Student: The target is an acyltransferase from Synechococcus sp. BS56D, and the binder is a 64-residue minibinder.

Target sequence: MLFLTFSESLHLSMLSKALSSLNTLRIRLFSKVTVSYLRLLGADVCWTTLFYGPVSIIGDPANLSIGSHTKINHNVLINCTDLVSIGSYVTISSGVTLHTSTYQTFRVHVSAPIRIQSHVWIASSAVILPGVSIGTHSIVGALSLVTSSTPPNTVSFGSPARTIREIDSSWFNL

Starting design: QEITSFQFQKGFLKQSLKEFIEDDGDEEAEELLKIVEAAEGEDNNELFDNPMDFVHAKVLEKMQ

Predicted structure:
């Protein structure tokens, strides 16, 4: 039977905390580099926006704005052919795609802005189509195809997405 | 004071699961609630599997 002495246990705990802190620093540095790069390209991205991984930008980064404390996960695609406005305290989960342009017919393509209001949660691999606005304090379920704007304080899910319930602010101890 | 994205997500999942437990006696919801209650907002680990995303998918499945 093997167990650690108090001194050895304390050293292992300190090492574990040091490694976790280093990993946190690595993620935050990656994010700051990403924010700096996007701002250099003309995007209006708040310094407190956190990028957890690479993001694909199509179109003009100058059309992109992202508010404070918003989190963008990896493998997100943002088509900025038209304006993309993302508010504060938003979570864009991995694999989400925002499309401001598409073809309406064989020879006609359409572009329209996307607006993601503050306090929105867009879950993994959801697809947002041109011209969609997502109201504040709303959730878009994973793998949803959002073809029409959603009201605030709603959960929308499906392909095509439909409002499936309302959200009550009292649930959050406000 | 503004709620964080984590507080918003956790609050929604907790409320939804409690409703399934109370209304339907859903045993899976009881186990999922334990996962949500234990979750912490660790920024350094969000690059990998997130148990909140798993619970989110299950909750939405139950709402259909």

How does the binder sit?

Tutor: Its first helix lies along the target's Tyr89, Thr91, Trp121 and Ile139, reaching Arg165. Its third helix meets the target's Trp121, Phe157 and Ile164, and the loop before that helix reaches the target's Tyr52 and Lys71. All structures and binding outcomes here are predictions from modelled interfaces, not measurements.

Student: The binder's loop residue Glu46 hydrogen-bonds to the target's Tyr52 and forms a salt bridge with Lys71. Is predicted binding tighter or looser after Glu46Arg?

Tutor: Looser, and the binder can no longer be placed reliably. Reversing the charge probably turns attraction to Lys71 into repulsion.

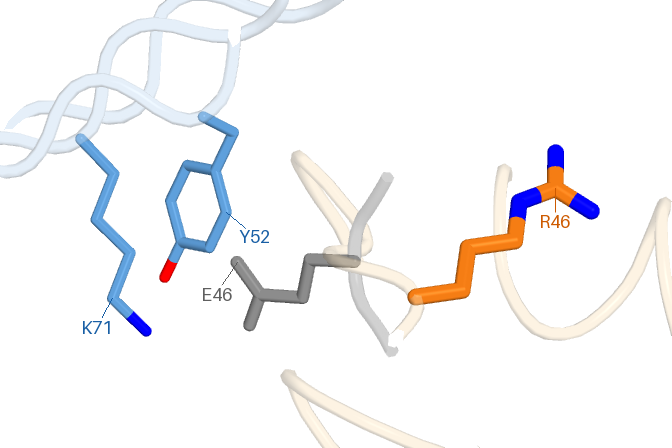
Glu46Arg near Tyr52 and Lys71, overlaid on the earlier pose, with the old side chain gray, the new one orange and target residues blue. The close-ups each come from a single predicted structure, whose polar contacts are dashed; some don't hold up in repeat predictions, and the text doesn't count them.

Student: Leu60, in the binder's third helix, rests against the target's Gly141 and Phe157. Does Leu60Val hurt or help?

Tutor: Neither, by prediction. Valine loses Gly141 but keeps Phe157, so a shorter hydrophobic side chain seems sufficient.

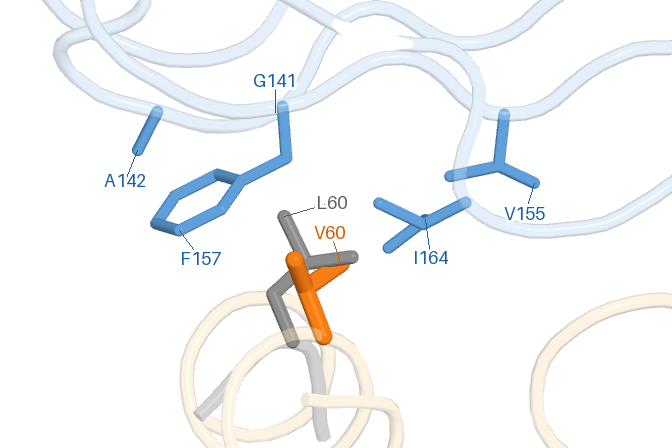
Leu60Val with the target's Gly141 and Phe157.

Student: Glu19, in the binder's first helix, forms a salt bridge with the target's Arg165. How does Glu19Asp compare with the parent sequence, our best so far?

Tutor: Its predicted affinity matches closely. Aspartate keeps the bridge, suggesting that either length of acid serves.

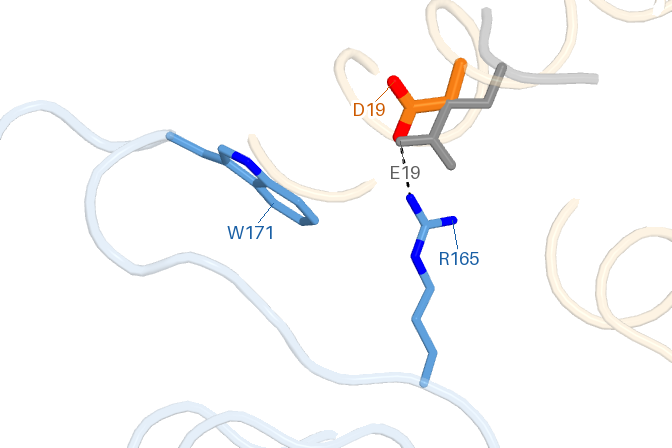
Glu19Asp with the target's Arg165 and Trp171.

Student: The binder's Leu47, in the third helix, touches the target's Ile27 and Tyr52. How does Leu47Met stack up?

Tutor: Roughly level in the model. Methionine keeps Tyr52 and loses Ile27, apparently at little cost.

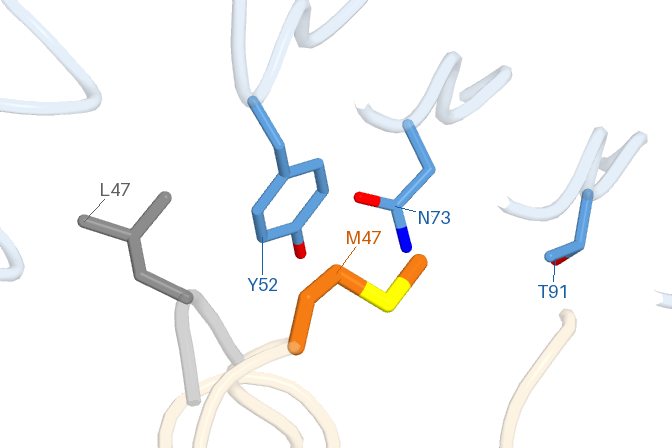
Leu47Met near the target's Tyr52, with the old binder overlaid on the new pose.

Student: The binder's loop residue Asp43 pairs with the target's Arg28 and Lys71. Would Asp43Pro strengthen the grip?

Tutor: No, predicted binding stays about where it was. Proline only grazes Tyr52 and Lys71, so those salt bridges look dispensable, perhaps because exposed charges are already well solvated.

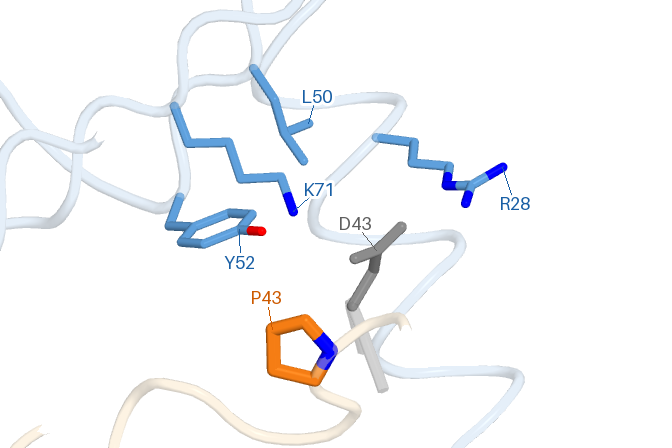
Asp43Pro with the target's Arg28, Tyr52 and Lys71.

Student: Back to the binder's Glu19 and its bridge to Arg165. Tighter or looser after Glu19Ala?

Tutor: Looser, the model says, with no dependable placement. Since aspartate is tolerated and alanine is not, the negative charge probably matters.

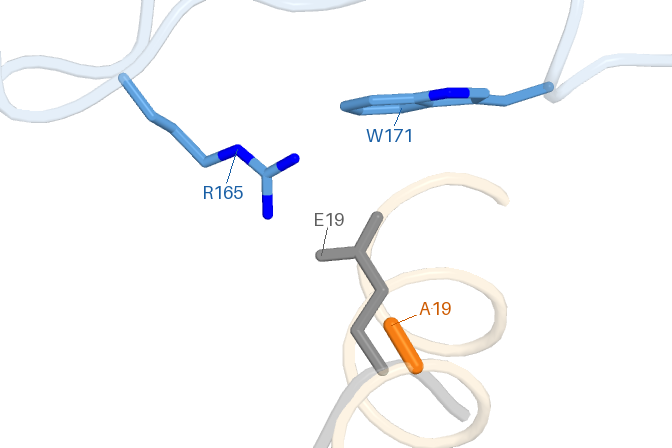
Glu19Ala near the target's Arg165 and Trp171, overlaid on the earlier pose.

Student: The binder's terminal Gln64 leans on the target's Phe157. Does Gln64Lys hurt or help?

Tutor: Neither, as computed. Lysine's long chain makes the same contact. The binder's Asp53 also gains a hydrogen bond to the target's Ser124, without evident benefit.

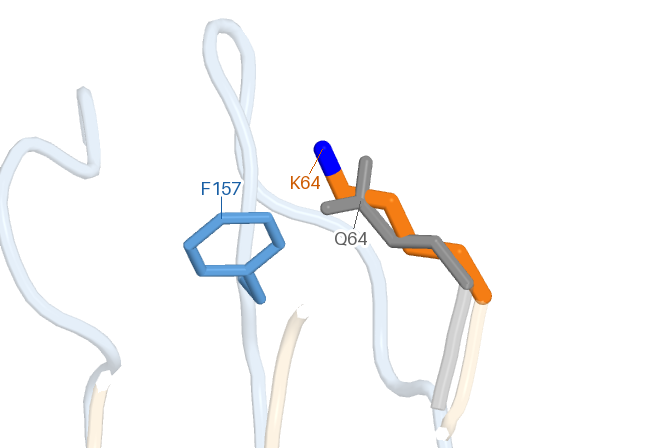
Gln64Lys with the target's Phe157.

Student: Ser5, in the binder's first helix, hydrogen-bonds to the target's Thr91 and the backbone of Tyr89. How does Ser5Leu compare with the parent sequence?

Tutor: It falls short in predicted affinity, and its position becomes uncertain. A branched, greasy side chain may crowd this polar spot.

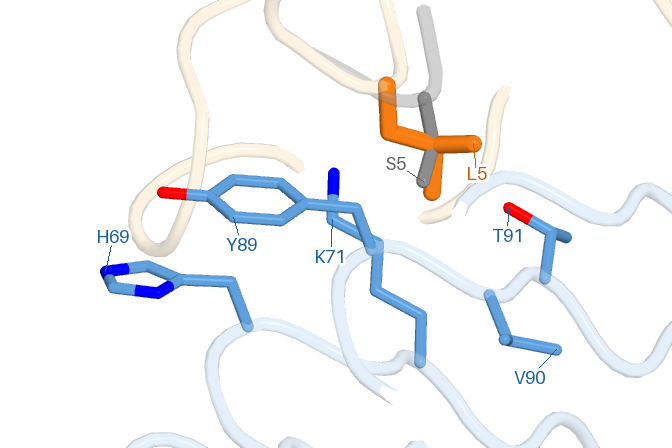
Ser5Leu with the target's Tyr89, Val90 and Thr91.

Student: And how does Ser5Gly, removing that same hydrogen-bonding side chain, stack up?

Tutor: Roughly level by prediction, though glycine hardly reaches Tyr89 or Thr91. Leucine's trouble is therefore more likely its bulk and greasiness than the missing bonds.

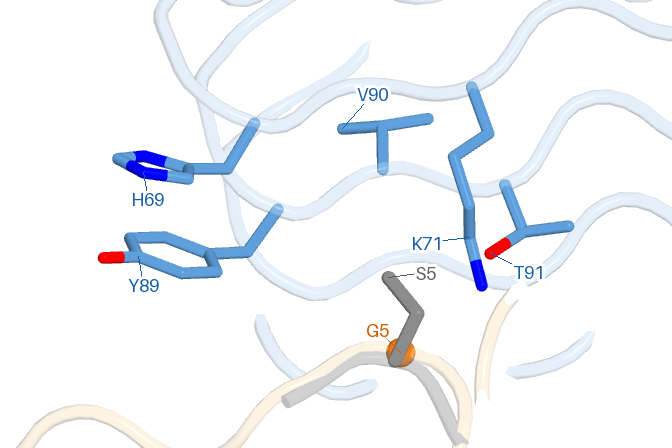
Ser5Gly with the target's Tyr89, Val90 and Thr91.

Student: The next step combines Ser5Asn, Gln15Lys and Ser16Met in the first helix. Ser5 has its hydrogen bonds, Gln15 touches the target's Trp171, and Ser16 skims Arg165. Would these strengthen the grip?

Tutor: Yes, predicted binding strengthens, and this becomes the parent sequence. Asn5 keeps serine's bonds, adds one to the target's Val90 backbone and nestles against Tyr89. Lys15 retains Trp171, while Met16 lies against Arg165 and Trp171. The fuller contact plausibly helps, but this step cannot apportion credit.

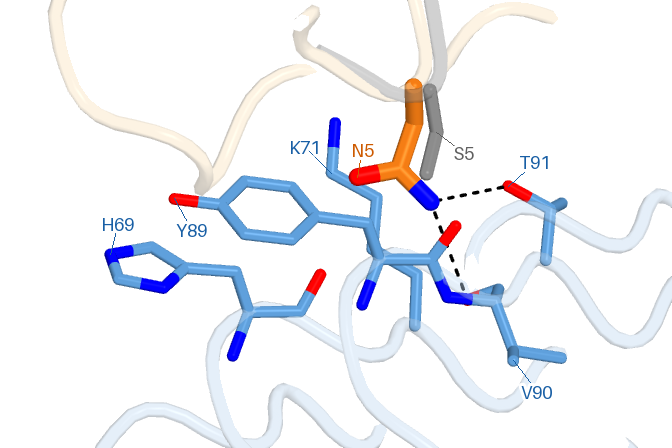
Ser5Asn with the target's Tyr89, Val90 and Thr91.

Student: The binder's Gln1 makes no lasting contact with the target. Tighter or looser after Gln1Met?

Tutor: Predicted to be looser. Methionine makes no lasting contact either, so the contacts don't explain it.

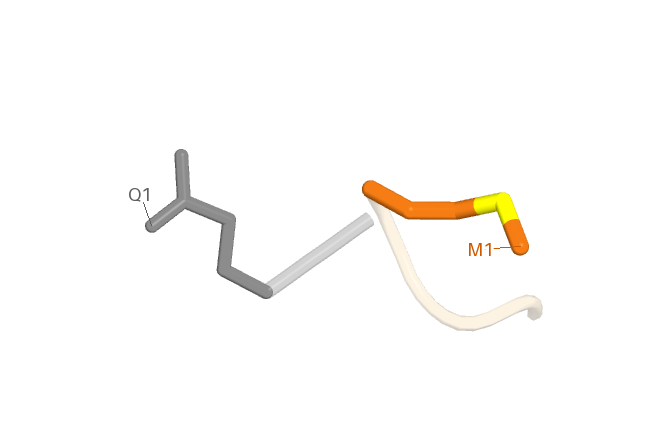
Gln1Met, with the old binder overlaid on the new pose and no target residue close enough to draw.

Student: The binder's loop residue Asn45 brushes the target's Leu50 and Tyr52. Does Asn45Asp hurt or help?

Tutor: It helps in the model and is carried forward. Aspartate settles against Tyr52 and the binder shifts. Its Phe8 gains the target's Ser138 and Ile167, and its Phe12 gains Phe157, while Met16, His56 and Leu60 give up some contact. The negative charge may suit the neighbourhood of the target's Lys71, though the repositioning could matter as much.

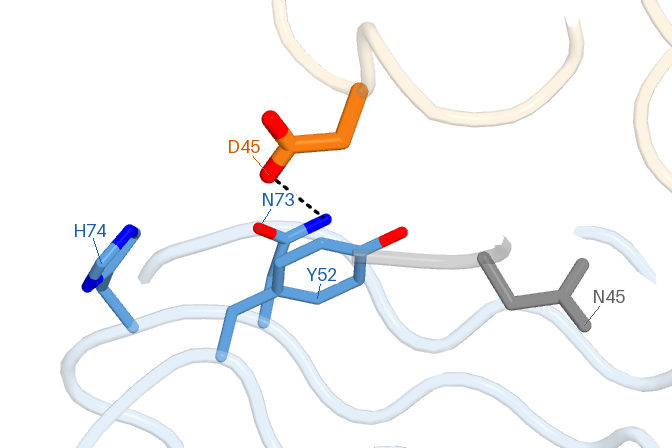
Asn45Asp near the target's Tyr52, Asn73 and His74, with the old binder overlaid on the new pose.

Student: The binder's Asn5 bonds to the target's Thr91 and the Tyr89 and Val90 backbone. How does the reversion Asn5Ser compare with the parent sequence?

Tutor: It falls short in modelled affinity. Serine loses the Val90 bond and the snug fit against Tyr89, and the binder shifts, drawing its Phe8 off Trp121 and its Phe12 off Phe157. This isolates a contribution from asparagine, probably through its amide's longer reach.

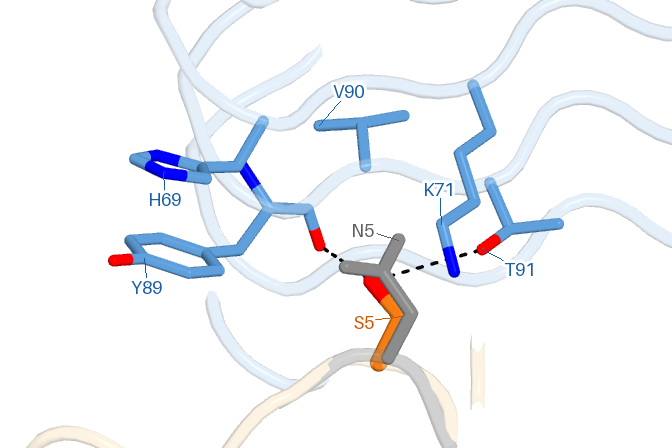
Asn5Ser with the target's Tyr89, Val90 and Thr91.

Student: Phe8, in the binder's first helix, sits among the target's Trp121, His137, Ser138, Ile139, Ile167 and Phe172. How does Phe8Lys stack up?

Tutor: Far behind by prediction, with no trustworthy arrangement. Burying a charge in this largely hydrophobic pocket is likely costly, as is losing the ring.

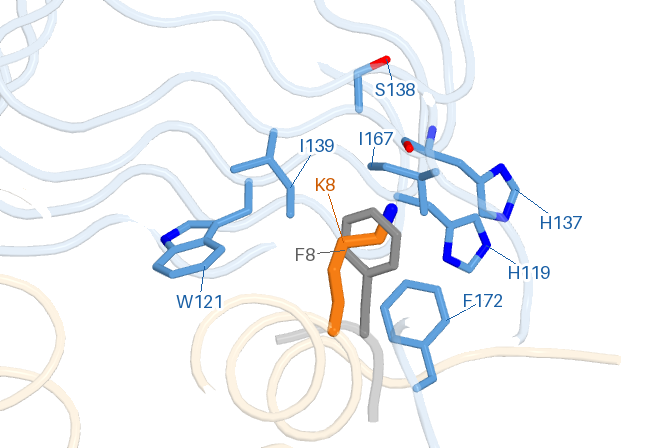
Phe8Lys with the target's Trp121, Ile139, Ile167 and Phe172.

Student: Would Phe8Asn, uncharged in that same pocket, strengthen the grip?

Tutor: No, the predicted grip weakens greatly, and the placement is again unreliable. Charge cannot be the whole story, so the pocket seems to need hydrophobic bulk.

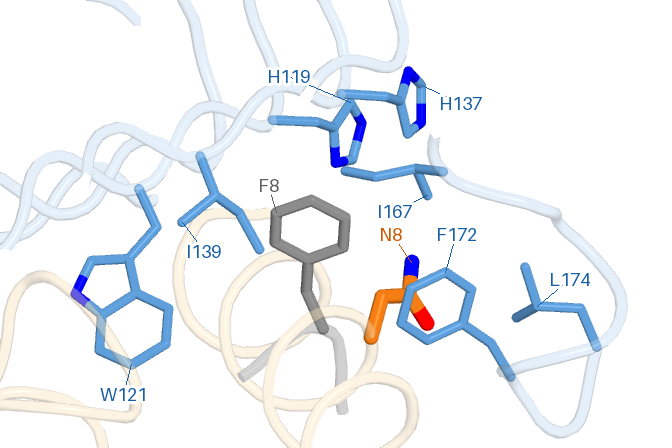
Phe8Asn near the target's Trp121, Ile139 and Phe172, overlaid on the earlier pose.

Student: Glu2, in the binder's opening loop, lies against the target's Tyr89 and hydrogen-bonds to His119. Tighter or looser after Glu2Arg?

Tutor: Much looser, as modelled. Arginine finds no stable partner and the binder moves, its Ile3 losing side-chain contact with His119 and its Phe12 leaving Phe157. Glutamate probably pins this end in place.

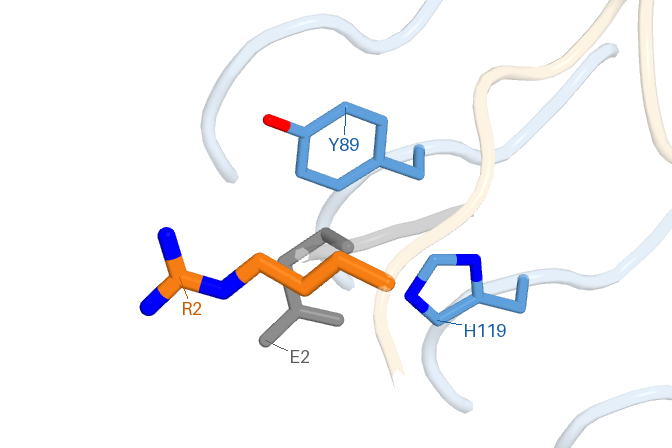
Glu2Arg with the target's Tyr89 and His119.

Student: The binder's Asp45 rests on the target's Tyr52. Does Asp45Lys hurt or help?

Tutor: It is predicted to hurt badly, leaving the docking uncertain. Aspartate beats asparagine and lysine trails far behind aspartate, which fits a preference for negative charge near the target's Lys71.

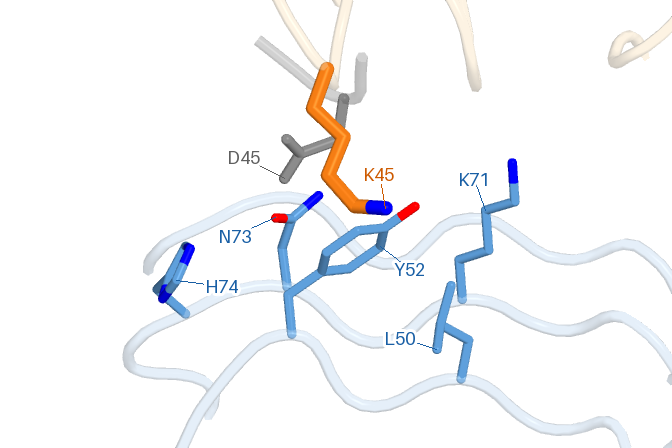
Asp45Lys near the target's Tyr52 and Lys71, overlaid on the earlier pose.

Student: Now Ile3Leu, Phe8Ser and Asp45Tyr together. The binder's Ile3 touches the target's His119, Phe172 and Leu174, Phe8 fills its pocket, and Asp45 meets Tyr52. How does this compare with the parent sequence?

Tutor: It falls far short in predicted affinity, with no reliable fit. Earlier steps make losing Phe8 and Asp45 plausible causes, but no substitution is isolated, and Ile3Leu cannot be judged.

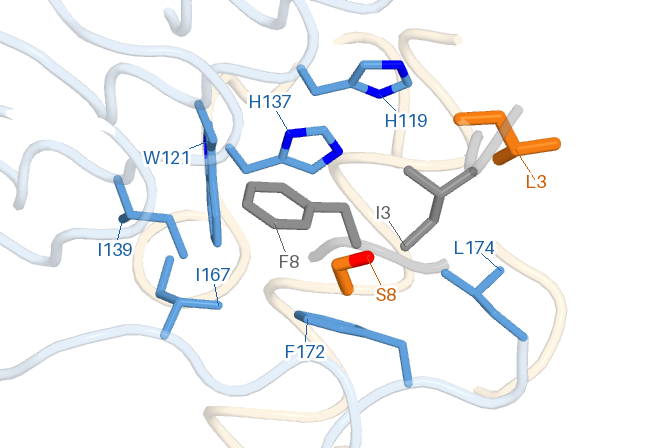
Phe8Ser and Ile3Leu near the target's His119, Trp121 and Phe172, overlaid on the earlier pose.

Student: His56, in the binder's third helix, now hydrogen-bonds to the target's Ala142 backbone and touches Leu143 and Phe157. How does His56Ser stack up?

Tutor: Far ahead in the prediction, so it is kept. Serine preserves the Ala142 bond and Phe157 contact while releasing Leu143. The binder's Leu60 and Met63 gain contact with Phe157, though its Glu42 loses a backbone bond to Lys71. The smaller side chain probably lets the helix seat better.

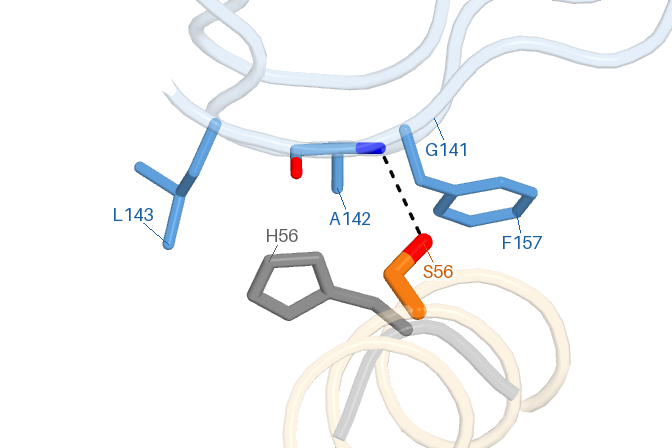
His56Ser with the target's Ala142, Leu143 and Phe157.

Student: Which design is best overall?

Tutor: That one, carrying Ser5Asn, Gln15Lys, Ser16Met, Asn45Asp and His56Ser. It is predicted to bind far better than the start, with a confidently modelled interface.

Final design: QEITNFQFQKGFLKKMLKEFIEDDGDEEAEELLKIVEAAEGEDNDELFDNPMDFVSAKVLEKMQ

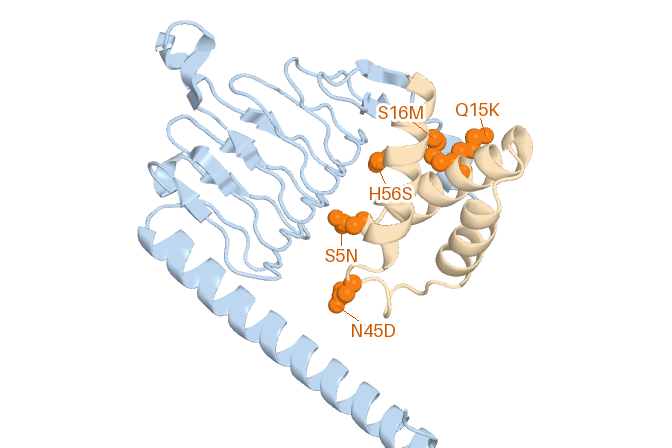
The whole final complex, with the target pale blue, the binder pale orange and side chains differing from the start as orange spheres.

Student: What does this target want from a binder?

Tutor: The predictions favor a large hydrophobic side chain, here phenylalanine, at binder position 8, in the pocket around the target's Trp121, Ile139 and Phe172. The binder's Phe12 extends that patch, although it is never varied. They favor asparagine at 5 for the target's Tyr89 to Thr91, and a small hydrogen-bonding serine at 56 against Ala142, with the third helix's hydrophobic residues covering Phe157.

They also favor acids at binder positions 2, 19, 45 and 46, facing the target's His119, Arg165 and the Tyr52 region. Positions 43, 47, 60 and 64 tolerate the substitutions tried, while Lys15 and Met16 remain unproven individually, and Lys15 lies near the like-charged Arg165 of the target. The predictions argue against methionine at 1, leucine at 5, polar or charged residues at 8, losing the acid at 19, and positive charges at 2, 45 or 46.